# Substitutions in a minibinder against a Pyramidobacter DUF1642 protein

The target is a DUF1642 domain-containing protein from Pyramidobacter, possibly a single domain of it.

Target sequence: MTNDEYARLQEMWLNATGVKEGSWVKVARAAKSHESGWNNSWMSEMNALVGRTVRVKDNRFAQGICLAISEHSSPFYAFPFFVLEPAEELKPEKYRFEPFERVLMRDTDDEAWRANVFGRYIKDSRFPHECVNNAWKQCIPYAGHEHLLGTSDEPEDWEKYYDKE

Starting binder sequence: REDSAYALLEVIIDSIEASGGFNAEEVKRMLDRFAEILEENKDHPKYEEQKAAYEEILKEFEEAEKQ

Predicted complex (target, then binder):
């Protein structure tokens, strides 16, 4: 595969996936330098990004797709499209609730926190925190938040546990 | 200690207070849900403790229902 053919496939891939500047992608594997018409080298520093979700910076045609390594990177590394997978926006990892964990839960910011027992997290549900008594949008550990029970006060660390709509 | 062993009982009590009285169907639903959580988590380090607590609460619920 020539470098021009590679660049053409990369453009087709970008159009088909909707990936563009600011999009999130996962680096699924390393590549060999010049693999499949990719006109660039795989540097040892690029291995640190394998398995990670990073933000797209720029399209460099046959040299690959530049990913944001840091806000101050220059030069930066370009990755071949065939090692990239479109991904959801990277968010800080949320607290992982345990089965049987005592929790406080509610659905809206105006509701009072009520005690419950956590069962499981259901991805892509409107009410992902499935507990002994129903399922809920907002859930925080009871430990460290005991003073919030029965109040509608917001925990200072709420971002660790749930997303606001 | 005071945490997970009594958490289910506290939720049941809170539900009774919120509903304005004992509701056997609601309590049974919560007990059934907790039993499902137990079944899904047999390998969890707290499984035996939680199962024992469930069985004790279930026994009390069944005795209360016969009243």
């Amino acid at each position: 595969m020539t470098n021009d053919e590679y660049a053409r496939l990369q453009e087709m891939w970008l159009n088909a996936t909707g990936v563009k500047e600011g999009s999130w992608v996962k680096v699924a594997r390393a590549a060999k330098s010049h693999e499949s018409g990719w006109n660039n080298s795989w540097m040892s520093e690029m291995n640190a990004l394998v398995g990670r979700t990073v933000r797209v910076k720029d399209n460099r045609f046959a040299q690959g797709i530049c990913l944001a390594i840091s806000e101050h990177s220059s030069p930066f590394y370009a990755f071949p499209f065939f090692v990239l997978e479109p991904a959801e926006e990277l968010k800080p990892e949320k607290y992982r609730f345990e089965p049987f964990e005592r929790v406080l839960m509610r659905d809206t910011d105006d509701e009072a926190w009520r005690a419950n027992v956590f069962g499981r997290y259901i991805k892509d549900s409107r009410f992902p925190h499935e507990c002994v008594n129903n399922a809920w949008k907002q859930c925080i550990p009871y430990a460290g938040h005991e003073h919030l029970l029965g109040t509608s006060d917001e925990p200072e660390d709420w971002e660790k546990y749930y997303d606001k709509e | 200690r005071e945490d997970s062993a009594y958490a289910l009982l506290e939720v049941i009590i809170d539900s009774i207070e919120a509903s304005g009285g004992f509701n056997a169907e609601e309590v049974k639903r919560m007990l059934d849900r907790f039993a499902e959580i137990l079944e899904e988590n047999k390998d969890h380090p707290k499984y035996e403790e939680q199962k024992a607590a469930y069985e004790e609460i279930l026994k009390e619920f069944e005795e209360a229902e016969k009243q």

All structures and binding effects here are computational predictions, with no experimental measurements behind them.

## Round 1: alanine 18 to lysine

With this substitution, the binder is predicted to bind more tightly. Ala18, in its first helix, only grazes the target's Arg114, whereas Lys18 lies against it. Both are positive, but contact along their long side chains may outweigh the repulsion. The binder's Asp14 also settles against Arg114 and its Glu10 against target Ala115, while its Leu8 loses packing with target Val132. This becomes the best design so far.

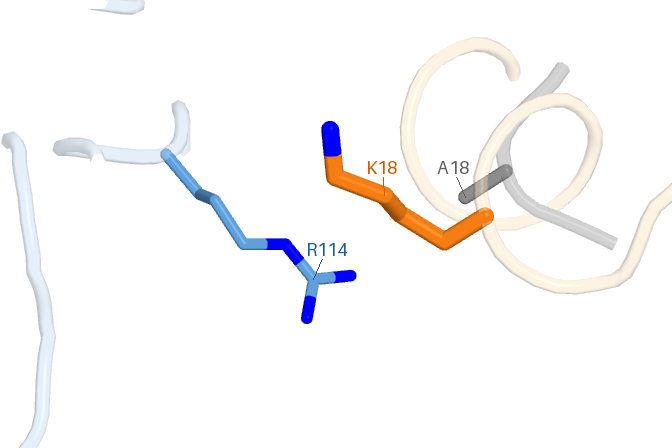
Alanine 18 to lysine beside target Arg114, with the old side chain gray, the new one orange and the target blue. The close-ups each come from a single predicted structure, whose polar contacts are dashed; some don't hold up in repeat predictions, and the text doesn't count them.

## Round 2: serine 15 to valine

Predicted affinity decreases. The binder's Ser15 brushes the target's Arg114 and Asn133, and Val15 presses against Asn133. Binder Leu8 regains target Val132, but Glu10 and Asp14 lose their new packing. The branched side chain may nudge the first helix out of its favored position. Ser15 stays.

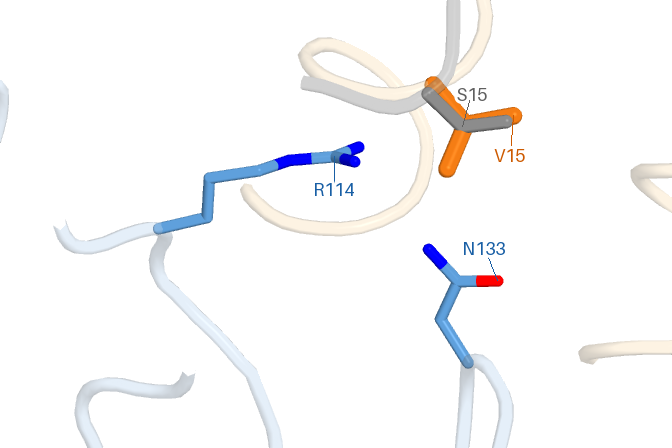
Serine 15 to valine, with target Arg114 and Asn133.

## Round 3: aspartate 14 to glutamate

The variant is predicted to bind more weakly. Binder Glu14 keeps the salt bridge to target Arg114 but lacks aspartate's close packing against it. Binder Glu10 also loses target Ala115, while Leu8 returns to target Val132. With the charge unchanged, the shorter acid appears to be the better fit, and Asp14 is kept.

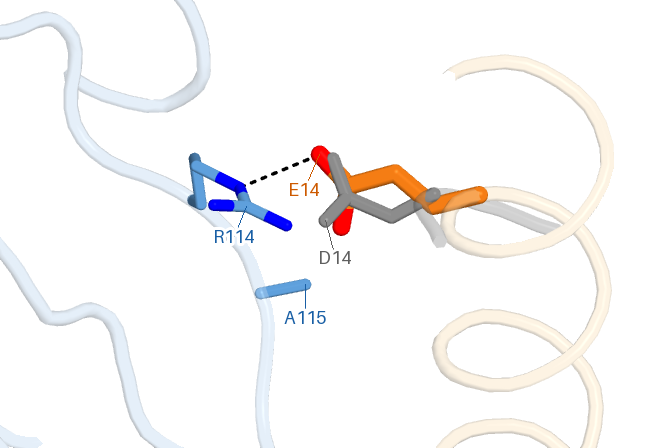
Aspartate 14 to glutamate, with target Arg114 and Ala115.

## Round 4: isoleucine 37 to valine, glutamate 40 to arginine, glutamine 50 to glutamate

Together these lower predicted affinity. In the binder's second helix, Val37 still meets target Phe100 and Gly119. Binder Glu40 hardly reaches target Arg120, whereas Arg40 lies against that like charge and forms a salt bridge with target Glu130. Binder Glu50 remains on Phe100. Elsewhere, binder Val11 and Phe34 gain contact with target Asn133 and Val117 respectively, but Asp14 loses its packing against target Arg114. This round cannot separate the effects, and the set is dropped.

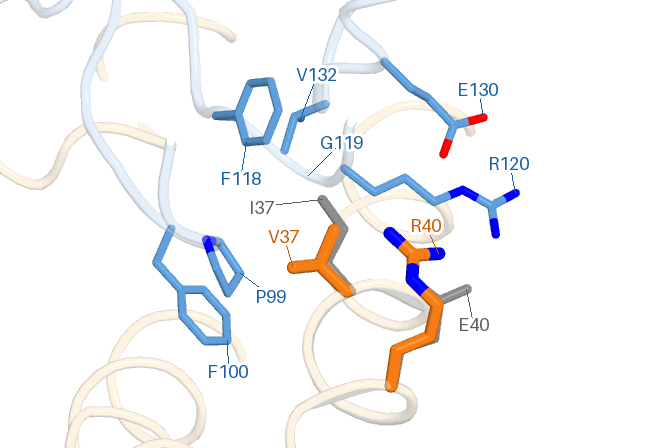
Isoleucine 37 to valine and glutamate 40 to arginine, with target Phe100, Gly119, Arg120 and Glu130.

## Round 5: leucine 8 to asparagine, valine 11 to phenylalanine, isoleucine 37 to leucine, leucine 38 to isoleucine

Predicted affinity falls sharply, and the binder cannot be placed reliably. Beforehand, binder Val11 rests on the target's strand at Asn116 and Val117, Leu8 skims target Val117 and Val132, and Ile37 and Leu38 cover target Phe100. A large ring at 11 might crowd the strand, and asparagine at 8 might weaken the hydrophobic packing, but neither is tested alone. None of the substitutions is kept.

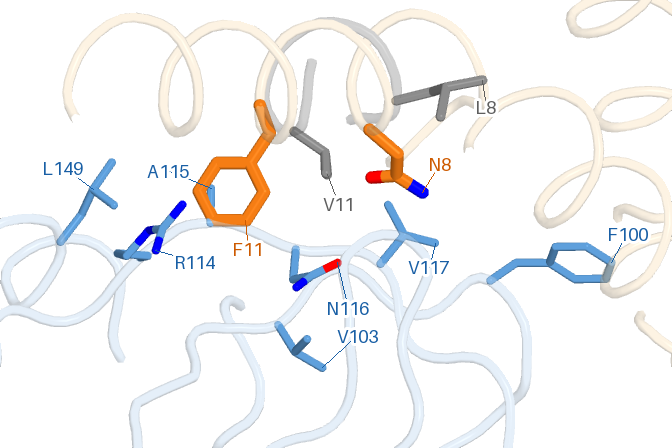
Valine 11 to phenylalanine and leucine 8 to asparagine, overlaid on the earlier pose near target Asn116 and Val117.

## Round 6: glutamine 50 to alanine

Predicted affinity is essentially unchanged. Like Gln50, Ala50 in the binder's third helix touches target Phe100, so the amide seems dispensable. The best design so far retains Gln50.

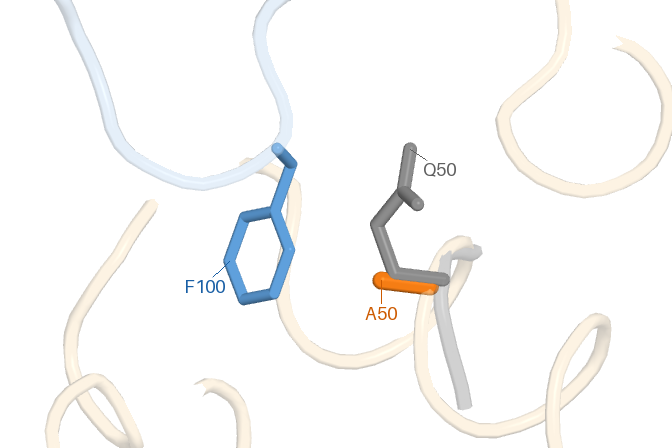
Glutamine 50 to alanine, with target Phe100.

## Round 7: glutamine 50 to glutamate

This binder is predicted to bind more weakly. Its Glu50 still contacts target Phe100, while its distant Asp14 loses packing with target Arg114. Since neutral glutamine and alanine perform alike, the likely cost is a negative charge beside the aromatic ring. The substitution may also account for some of the decrease in round 4, and it is set aside.

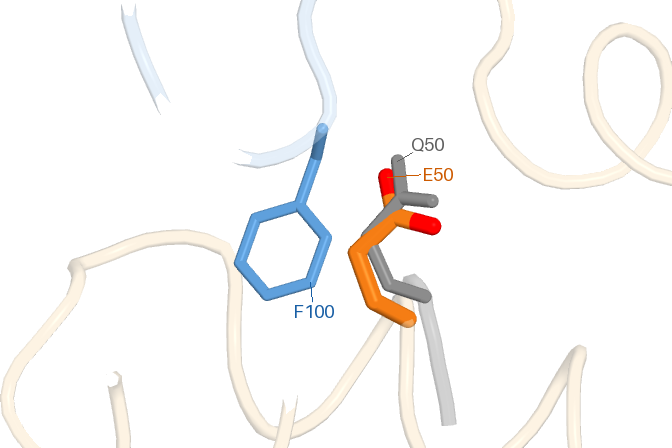
Glutamine 50 to glutamate, with target Phe100.

## Round 8: serine 15 to arginine, phenylalanine 34 to leucine, leucine 38 to glutamate, histidine 44 to arginine

A large decrease in affinity is predicted, with no dependable arrangement of the complex. Binder Phe34, Leu38 and His44 had all contacted target Phe100, with His44 also hydrogen bonding to target Glu98. The substitutions remove a ring and bring charges to this nonpolar patch, while binder Arg15 could end up near the target's positive Arg114. Any of these might contribute, and all are discarded.

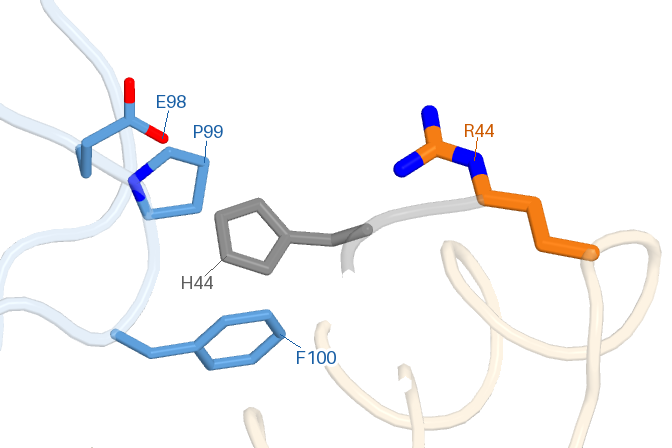
Histidine 44 to arginine, overlaid on the earlier pose beside target Glu98, Pro99 and Phe100.

## Round 9: glutamate 10 to alanine, methionine 30 to isoleucine, isoleucine 37 to valine, glutamine 50 to alanine

Predicted affinity increases. Binder Ala10 gives up the salt bridge to target Arg102 and most of the contact with target Ala115. Binder Ile30 keeps target Val132 and Asn133, Val37 keeps target Phe100 and Gly119, and Ala50 stays on Phe100. Binder Val11 and Phe34 now also rest on target Val132 and Val117 respectively, although Arg33 fits less closely against target Glu130.

Compact side chains may let the helices seat more snugly. No single substitution can be credited, and Ala50 alone made no difference. All four enter the best design so far.

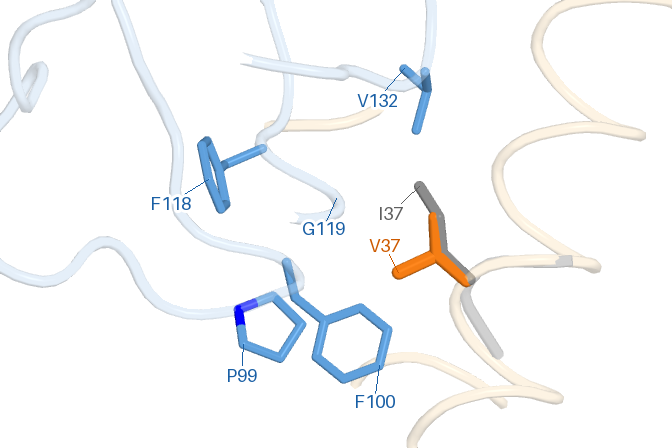
Isoleucine 37 to valine, with target Pro99, Phe100 and Gly119.

## Round 10: glutamate 2 to leucine, alanine 7 to glycine, leucine 8 to phenylalanine, arginine 33 to alanine

The variant is predicted to bind far more weakly, and its position is uncertain. Binder Glu2 had no stable target contact, but Ala7 sat against target Arg102, Leu8 grazed target Val117, and Arg33 joined a salt bridge to target Glu130 with packing on Val132. Losing that bridge, loosening the helix with glycine or adding bulk at 8 could each matter. The set is not carried forward.

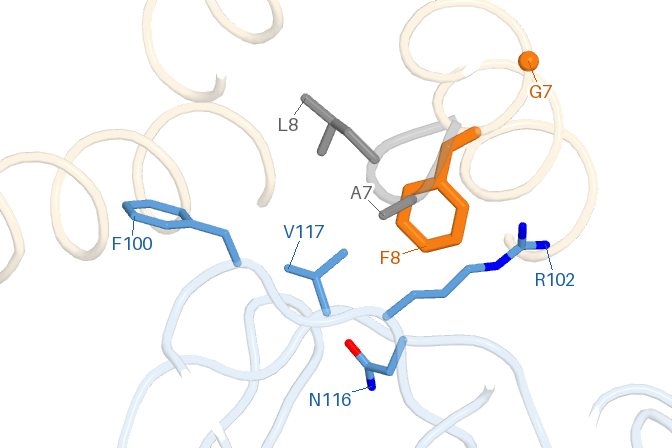
Leucine 8 to phenylalanine and alanine 7 to glycine, overlaid on the earlier pose near target Arg102, Asn116 and Val117.

## Round 11: tyrosine 6 to glutamate

Predicted binding holds about level. Either binder residue makes only glancing contact with target Arg102, and the glutamate forms no salt bridge. Tyr6 remains in the best design so far.

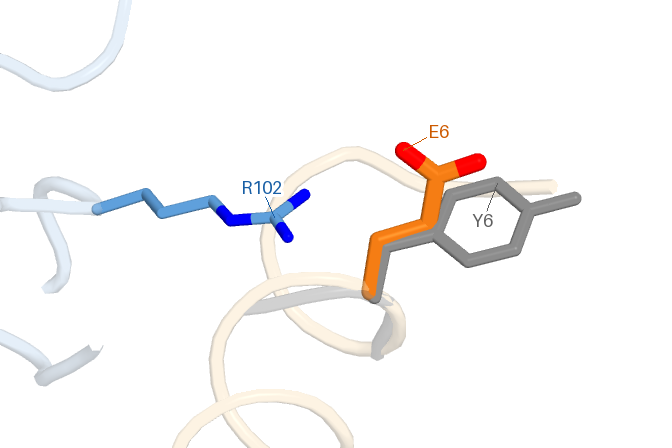
Tyrosine 6 to glutamate, with target Arg102.

## Round 12: alanine 5 to glutamate, tyrosine 6 to glutamate, phenylalanine 34 to tyrosine

This combination is predicted to bind more tightly. Binder position 5 has no steady partner before or after, and Glu6, which had little effect alone, still just skims target Arg102. Binder Tyr34 meets the same target residues as phenylalanine: Phe100, Val117 and Val132. The contacts do not explain the gain. All three substitutions are carried forward.

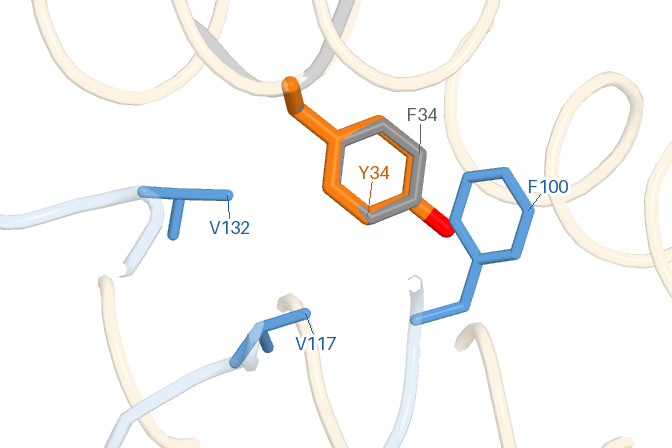
Phenylalanine 34 to tyrosine, with target Phe100, Val117 and Val132.

## Round 13: valine 37 to leucine

There is no clear change in predicted affinity. Binder Leu37 keeps target Phe100 and Gly119 and also reaches Pro99, while binder Arg33 no longer sits close to target Arg120. The site seems to accept either aliphatic side chain, and Val37 stays.

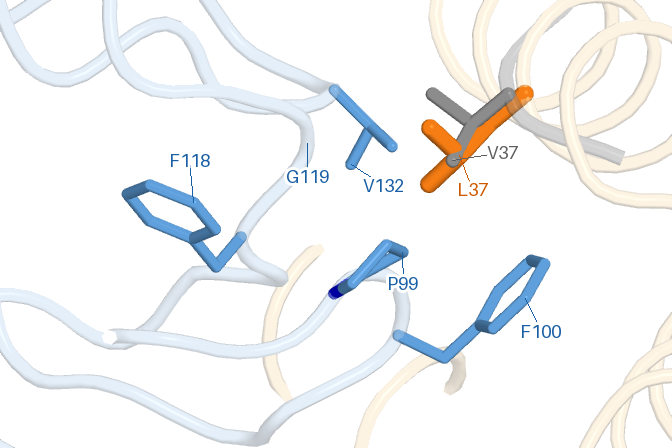
Valine 37 to leucine, with target Pro99, Phe100 and Gly119.

## Round 14: leucine 8 to isoleucine, tyrosine 34 to phenylalanine, histidine 44 to glycine

Predicted affinity decreases steeply. Binder Ile8 stays peripheral, brushing target Val117 and Val132, Phe34 keeps the tyrosine's partners, and Arg33 moves closer against target Glu130. In the binder's loop, Gly44 loses histidine's hydrogen bond to target Glu98 and its packing on Pro99 and Phe100. That loss is the likeliest cause, though it is not isolated. The substitutions are dropped.

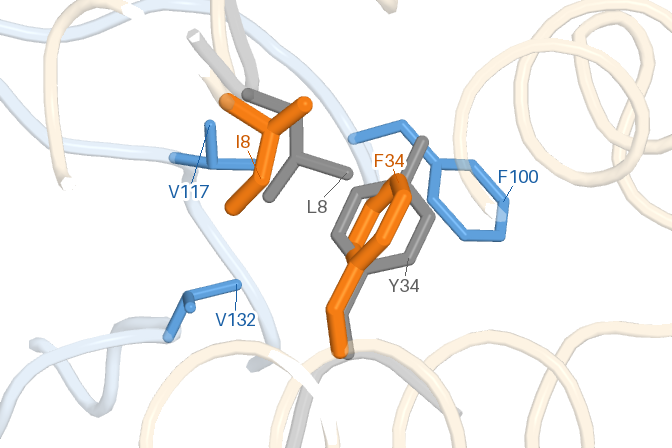
Tyrosine 34 to phenylalanine and leucine 8 to isoleucine, with target Phe100, Val117 and Val132.

## Round 15: aspartate 14 to tyrosine, arginine 29 to tyrosine, tyrosine 34 to methionine

Much weaker binding is predicted, and no trustworthy binding mode emerges. The binder gives up Asp14, which formed a salt bridge with target Arg114, Arg29, which hydrogen bonded to target Asn133, and the central ring of Tyr34. Their individual costs are unknown, and the best design so far stands.

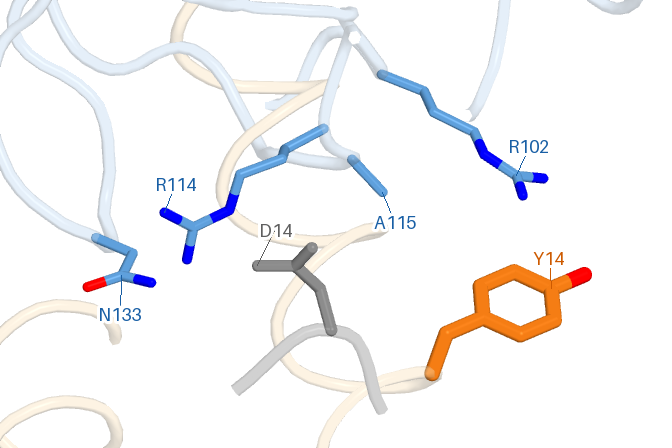
Aspartate 14 to tyrosine, overlaid on the earlier pose near target Arg114 and Ala115.

## Round 16: leucine 8 to valine, isoleucine 30 to tyrosine, tyrosine 34 to glutamate, asparagine 41 to leucine

These substitutions greatly reduce predicted affinity and leave the binder's placement unresolved. Previously, binder Leu8 lightly touched target Val117, Ile30 lay on target Val132 and Asn133, and Asn41 met target Pro99 and Phe100. Replacing binder Tyr34 with a charge amid the target's Phe100, Val117 and Val132 is a plausible cause, though the others may contribute. None is adopted.

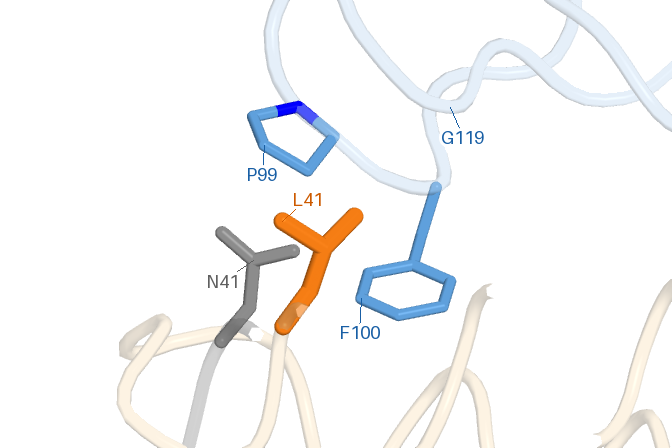
Asparagine 41 to leucine, with target Pro99, Phe100 and Gly119.

## What this target wants from a binder

The best design overall comes from round 12 and is predicted to bind far more tightly than the start, with a confidently modelled interface. It carries Glu5, Glu6, Ala10, Lys18, Ile30, Tyr34, Val37 and Ala50.

Final binder sequence: REDSEEALLAVIIDSIEKSGGFNAEEVKRILDRYAEVLEENKDHPKYEEAKAAYEEILKEFEEAEKQ

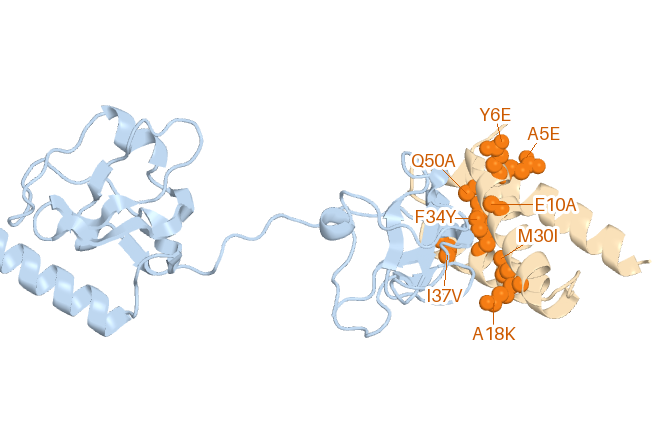
The final complex, with the target pale blue, the binder pale orange and side chains that differ from the start as orange spheres.

The predictions favor covering the target's Phe100, Val117 and Val132 with a binder aromatic ring at 34, flanked by aliphatic side chains at 11, 30, 37 and 38. Valine and leucine serve equally at 37, and small, neutral alanine suffices at 50. Binder Asn41 and His44 complete the cover over target Pro99 and Phe100.

Around this patch, the favored design pairs binder Asp14 and Lys18 with target Arg114, Arg29 with target Asn133, Arg33 with target Glu130, and His44 with target Glu98. The salt bridge from binder position 10 appears expendable.

Single substitutions argue against valine at binder position 15 and glutamate at 14 or 50. Less certainly, because the evidence comes from combinations, the predictions disfavor removing the ring at 34, replacing His44, adding bulk at 11 or putting a charge at 38.